The surface covered by this minibinder was the edge and face of a β-sheet in a bacterial transposase IS200-like domain-containing protein. The binder's single strand paired with the edge strand, its first helix lay across the sheet, and its second helix met the target's N-terminal segment. All structures and binding effects described here were computed, not measured.

Target sequence: MRAFSCFFRSFFDNVKLYKAAHTVYKTQYHIVWITRYRRKILVTGVKSYLKIKLQEIRKYYPDWEYIEIGIKKDLIHLFMIIPPKYVVSKIVETIKKNTSSSLNRKFAFLKKVYWDRKGIWGKRYFVSTVGINEEVLRRYVESQEEETGQAQLEF

Starting binder: EKKYYLAAAITDEGDDDDEEELEALLEFARTELTSQIMSLTGASEEEVKEFVDELVEAMKKAVKQ

Predicted starting complex, target first:
């Protein structure tokens, strides 16, 4: 059984909170993961090709929007806007599988770095999002639990 | 009454207990959560620090259980 732990909390009694639109149909995600064993494989040529492959995924999922793509030598950060019908775990799985396969085919040195054929990405990822209203956030949490067996904490 | 929430999580799907991977991810989570909360609330980094520290520690504890 996989556990997916999170905490959600109302912020600061005296701090003004930005009020989200109650009718927004897209969700903003910040998703981060790292290379397996933190190997610094995302060098300039790999980084450039990875960006191309990320955009190619939009041919199959045109409603996945990349607002910002950050790539460090051992880490990728995606800021995305995605309709709520998509489960985050499936988004991450799709991107990881497609990019790991593409990079391994393009760059021979990756086969020497990851000789066990278990891919180039670590299994863990960080994700955060803002809930626009309680119903939308609840549905997001429930879909994550059903798809991955993940559990969410609510304060 | 405030009606929206921030949700954040780290998956616990790995077979390995690579502490360096987890710590790197937790440190990025700290930076990202700080940025998001500041953007949502207009609060300074100092005002959000304790809350973010609590969130990051809770995620770390939950992953290691």

Each mutant was built on the best design so far and compared with it, and every substitution was in the binder.

The first mutant combined D17Q, L33H and A58L. Loop residue D17 had grazed target R124, L33 in the first helix had rested on target F126, and A58 in the second had touched target F7. The mutant ranked lower. It could not be docked reliably, so its contacts were unknown, although a polar histidine may have been a poor substitute for leucine against a phenyl ring.

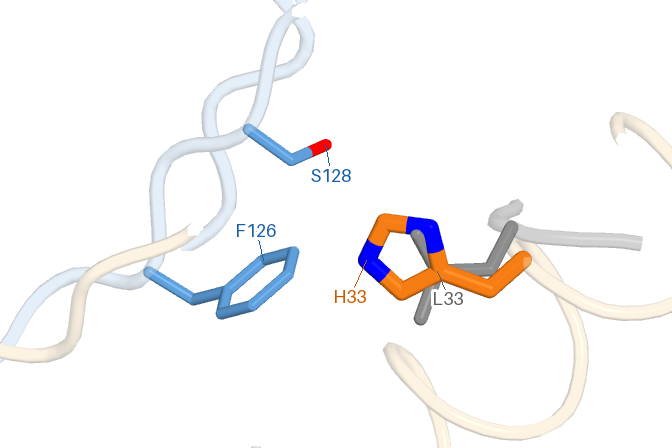
L33H near target F126 and S128, with the old side chain in gray, the new one in orange and target residues in blue. In every panel, a dashed line is a polar contact in that particular model; the discussion ignores those that don't recur across predictions.

Next came A9G, Q36G and F51I. Strand residue A9 had paired with target V127 and touched target F4 and C6. Q36 in the first helix had hydrogen-bonded to target S128, and F51 in the second had lain against target R9 and F11. Predicted binding was weaker. No dependable model emerged, but glycine removes side-chain contacts and can loosen both strands and helices.

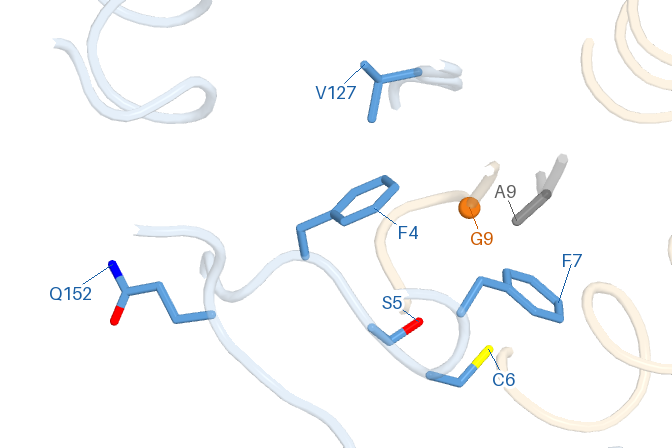
A9G with target F4, C6, F7 and V127.

E13Q neutralized a loop residue that had formed a salt bridge with target R2. The ranking was essentially unchanged. The glutamine only brushed target M1, K123 and R124, suggesting that the bridge had contributed little.

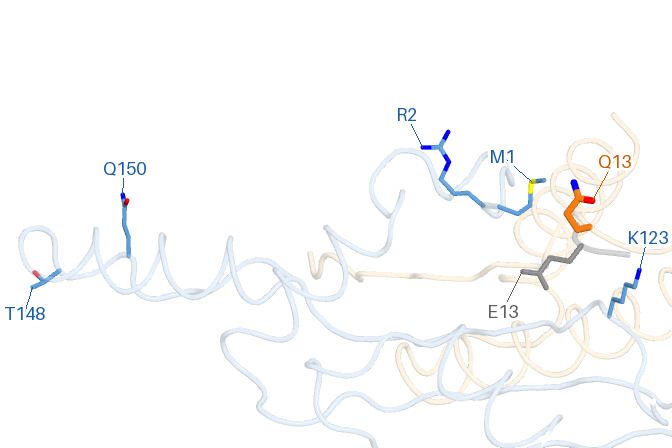
E13Q with target M1, R2 and K123.

F28Y, E47R and A62L were tested together. F28 in the first helix had lain on target V32, L75 and H77, while in the second helix E47 had no lasting contact and A62 skimmed target S5. This mutant scored about level. The tyrosine hydrogen-bonded to target D74 and kept L75, apparently offsetting the ring contacts it lost. The other two new residues did not engage the target.

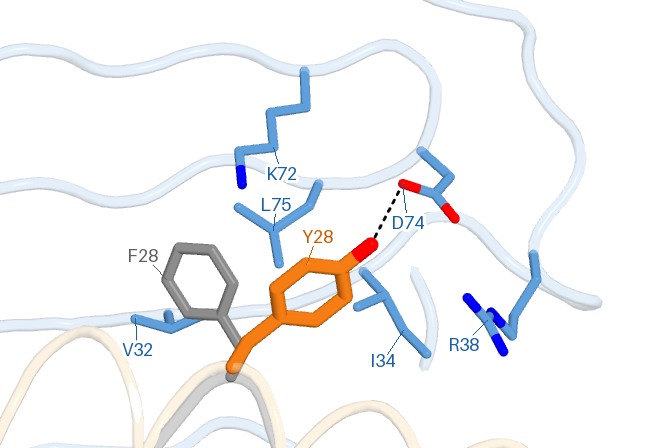
F28Y near target V32, D74 and L75, with the old binder superimposed on the new pose.

Another mutant carried A7G, A24S and E47K. Strand residue A7 had paired with target T129 and touched target Y140, A24 in the first helix had met target R38, and E47 had been free. Predicted stability hardly moved. Glycine kept the pairing but lost Y140, serine hydrogen-bonded to R38, and lysine reached target F12, so small gains and losses may have cancelled.

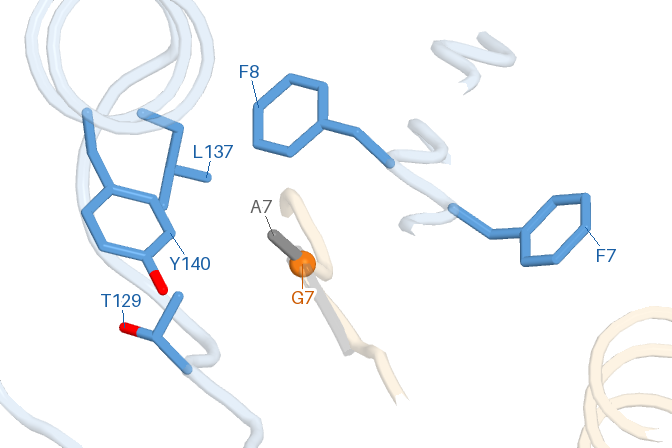
A7G with target T129, L137 and Y140.

A29M enlarged an alanine of the first helix that sat against target F126. It was predicted to destabilize the complex. The binder's placement became uncertain, most likely because methionine needed more room than the gap between helix and sheet allowed.

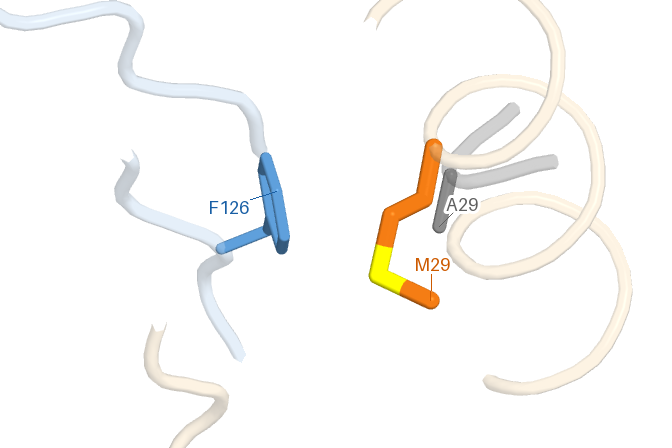
A29M beside target F126.

T11V altered a strand residue that had touched target F4 and Y125, bonding to the Y125 backbone through both its main chain and its hydroxyl. The mutant ranked far higher and became the best design so far. Valine kept the pairing and the contact with Y125. The binder also shifted, and its E13 left target R2 for a salt bridge with target K96 and a backbone bond with target K123. Exchanging a hydroxyl for a methyl probably suited the aromatic neighbor while preserving the β-branched shape that strands favor.

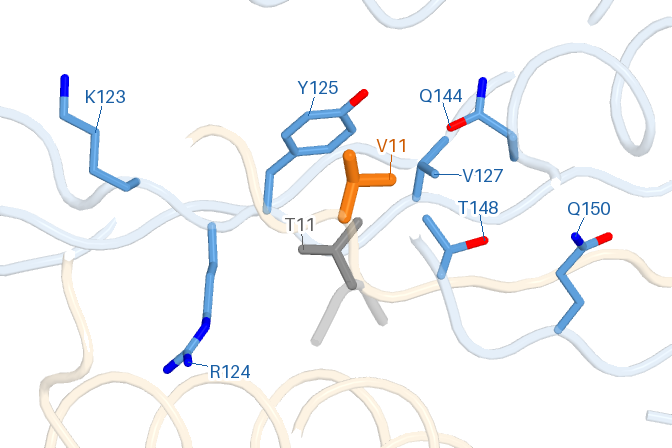
T11V with target K123, Y125 and V127.

D53E lengthened an acidic residue of the second helix that had no persistent target contact. It made no appreciable difference to the score. The binder moved, but glutamate likewise found no partner, as expected away from the interface.

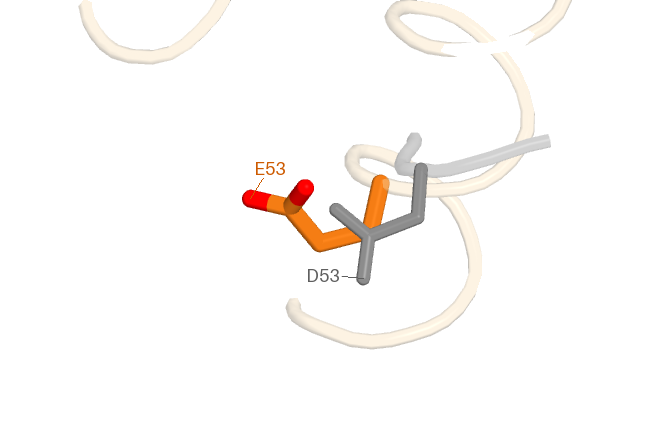
D53E, with no target residue close enough to draw.

G14S, A24F and L25A followed. Loop residue G14 had lightly touched target K123, A24 had met target R38, and L25 in the first helix had nestled among target V32, I34, R124, Y125 and F126. Predicted binding was much weaker. Without a trustworthy structure the cause stayed open, but shortening L25 could have emptied a central hydrophobic contact, and phenylalanine could have crowded R38.

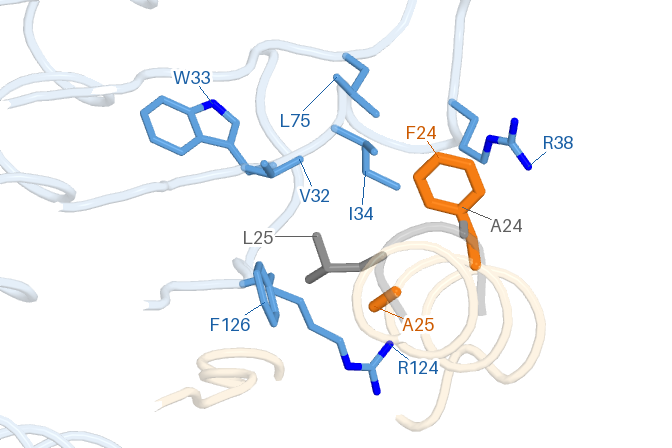
L25A and A24F with target V32, I34, R38, R124 and F126.

The next mutant joined E21L, V48L and L55W. E21 in the first helix had touched target R36 and hydrogen-bonded to the backbone of target Y37. In the second helix, V48 had been unengaged and L55 had grazed target F8. The result was roughly a tie. L21 met target I34 and R38, L48 stayed free, and W55 reached target F7 and F126. Binder L25 and L33 lost F126 as the binder resettled, so contacts seemed to have been traded rather than added.

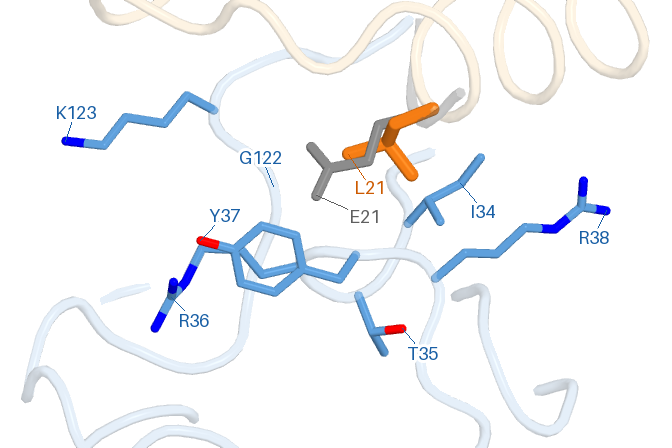
E21L with target I34, R36, Y37 and R38.

V11L added a carbon to the strand residue that paired with and leaned on target Y125. It was inferior by the score. Leucine retained both interactions and reached target F4, but the binder moved and its E13 lost side-chain packing with target K96 and K123. Taken with threonine, this suggested that position 11 needed valine's compact shape as well as its nonpolar character.

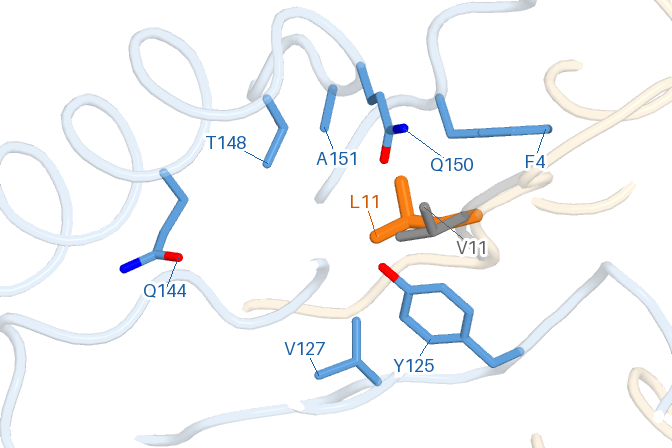
V11L with target F4, Y125 and V127.

Y5Q, I10V and Q36D came as a set. In the strand, Y5 had paired with target G131 and covered target E134 and L137, and I10 had touched target F126. Q36 had contacted target H30 and hydrogen-bonded to target S128. The set ranked lower. Q5 kept only its backbone pairing, V10 still met F126, and D36 no longer made the hydrogen bond. Losing the ring or shortening the polar side chain could each have been responsible.

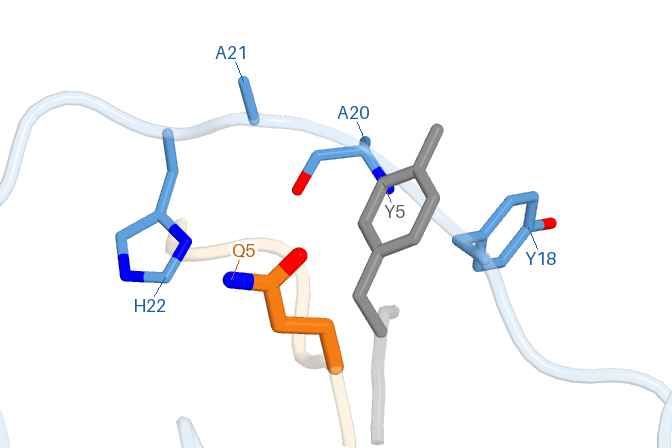
Y5Q with target Y18, A20, A21 and H22, the old binder overlaid on the new pose.

K2E and F51R were then combined with F28Y. K2, near the binder's N-terminus, had skimmed target F155. F51 had lain among target F4, F7, F8 and L153, and F28 on target V32 and L75. These substitutions were predicted to stabilize the complex and were carried forward. In a shifted arrangement, Y28 touched target I34, K72 and L75, E2 brushed target D13 and N14, and R51 had no stable partner. The contacts did not readily explain the gain, and F28Y had already appeared in a neutral mutant.

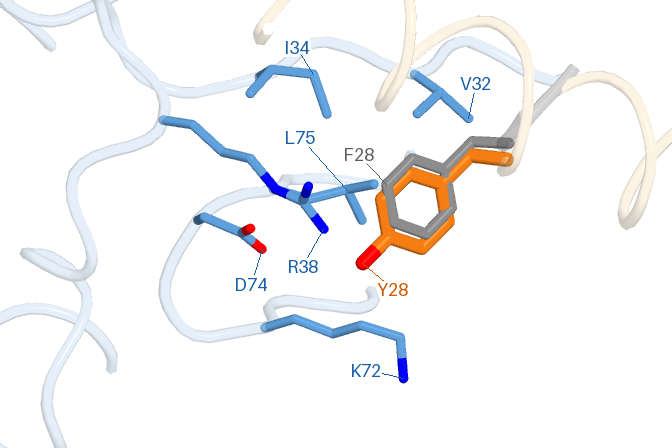
F28Y with target V32, I34, K72 and L75.

A further mutant contained L6P, A62L and V63K. Strand residue L6 had touched target F8 and V130. At the end of the second helix, A62 had been free and V63 had rested against target R124. It ranked far lower. Proline hardly reached the target, and neighboring binder Y5 lost its pairing with target G131. L62 made no contact, while K63 brought a positive charge close to R124. Strand distortion and charge repulsion were both plausible causes.

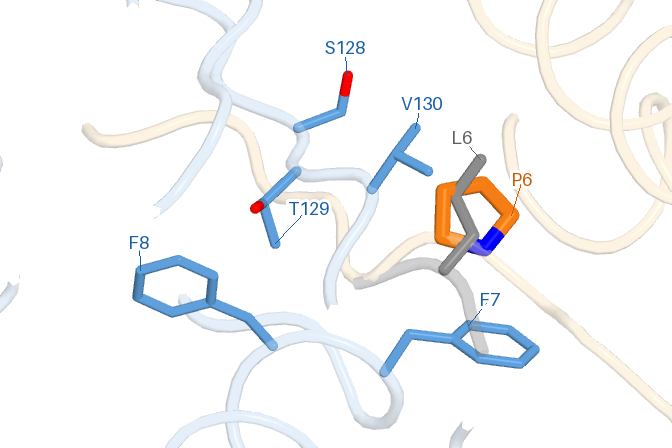
L6P with target F8, T129 and V130.

Y4F, Y5R and L25M were made together. Strand residue Y4 had hydrogen-bonded to the backbone of target V15 and touched target L17, V130 and I132, among others. Y5 had hydrogen-bonded to target E134, and L25 had filled its site by target V32, I34 and F126. Predicted binding weakened. F4 in the binder lost the hydrogen bond and touched only target S10 and V130. R5 kept its pairing but left E134 for target F7, and M25 lost target V32 and R124. The missing tyrosine hydroxyls or the altered fit at position 25 may have been the cost.

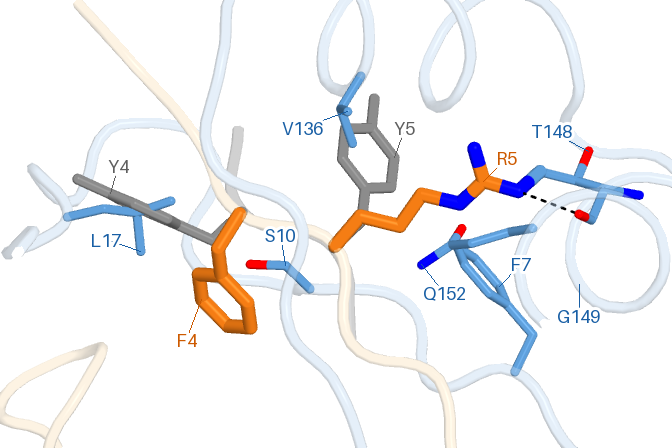
Y4F and Y5R with target F7, S10 and L17.

A7R, E32Q and L55M changed the strand and both helices. A7 had offered only backbone pairing with target T129. E32 had hydrogen-bonded to target H30 and touched target H77 and F126, and L55 had met target F8. The mutant was superior by the score and was retained. R7 kept the pairing, lay along target Y140 and hydrogen-bonded to target Q150. Q32 kept H77 and F126, M55 met target A151 and L153, and binder Y28 gained a hydrogen bond to H77. Closer engagement of the target's C-terminal segment may have helped, though no substitution was isolated.

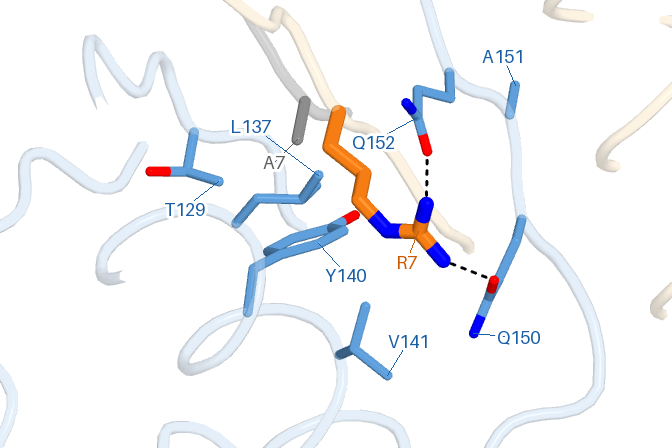
A7R with target T129, Y140 and Q150.

This design was the best overall, ranking far above the start with a confidently predicted interface. It carried K2E, A7R, T11V, F28Y, E32Q, F51R and L55M.

Final binder: EEKYYLRAAIVDEGDDDDEEELEALLEYARTQLTSQIMSLTGASEEEVKERVDEMVEAMKKAVKQ

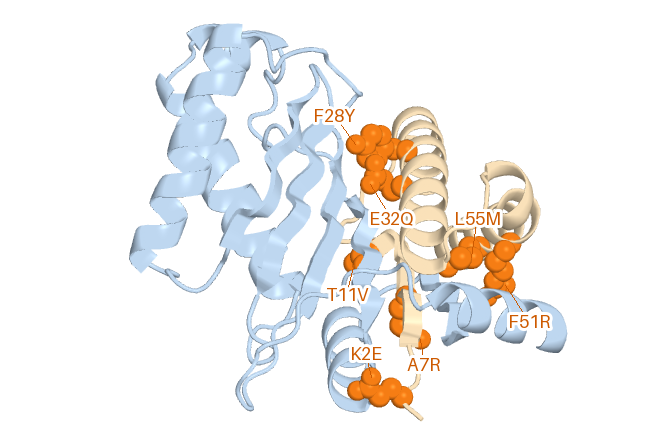
The whole final complex, with the target in pale blue, the binder in pale orange and side chains that differ from the start as orange spheres.

Against this target, the predictions favored an unbroken binder strand, paired with target Y125, V127, T129 and G131 on one side and, in the final model, target A151, L153 and F155 on the other. The clearest preference was for a compact, nonpolar, β-branched valine at position 11, beside which binder E13 reached target K96. In the first helix they favored a small alanine at 29, with leucines at 25 and 33 around target F126. Tyrosines at 4 and 5, a long arginine at 7, an aromatic ring at 28 and a hydrogen-bonding glutamine at 36 also suited the models, although these, like the leucines, were tested only in combinations. The predictions argued against bulk at 29 and leucine at 11 and, less certainly, against proline at 6, glycine at 9, shortening position 25 and placing positive charge beside target R124.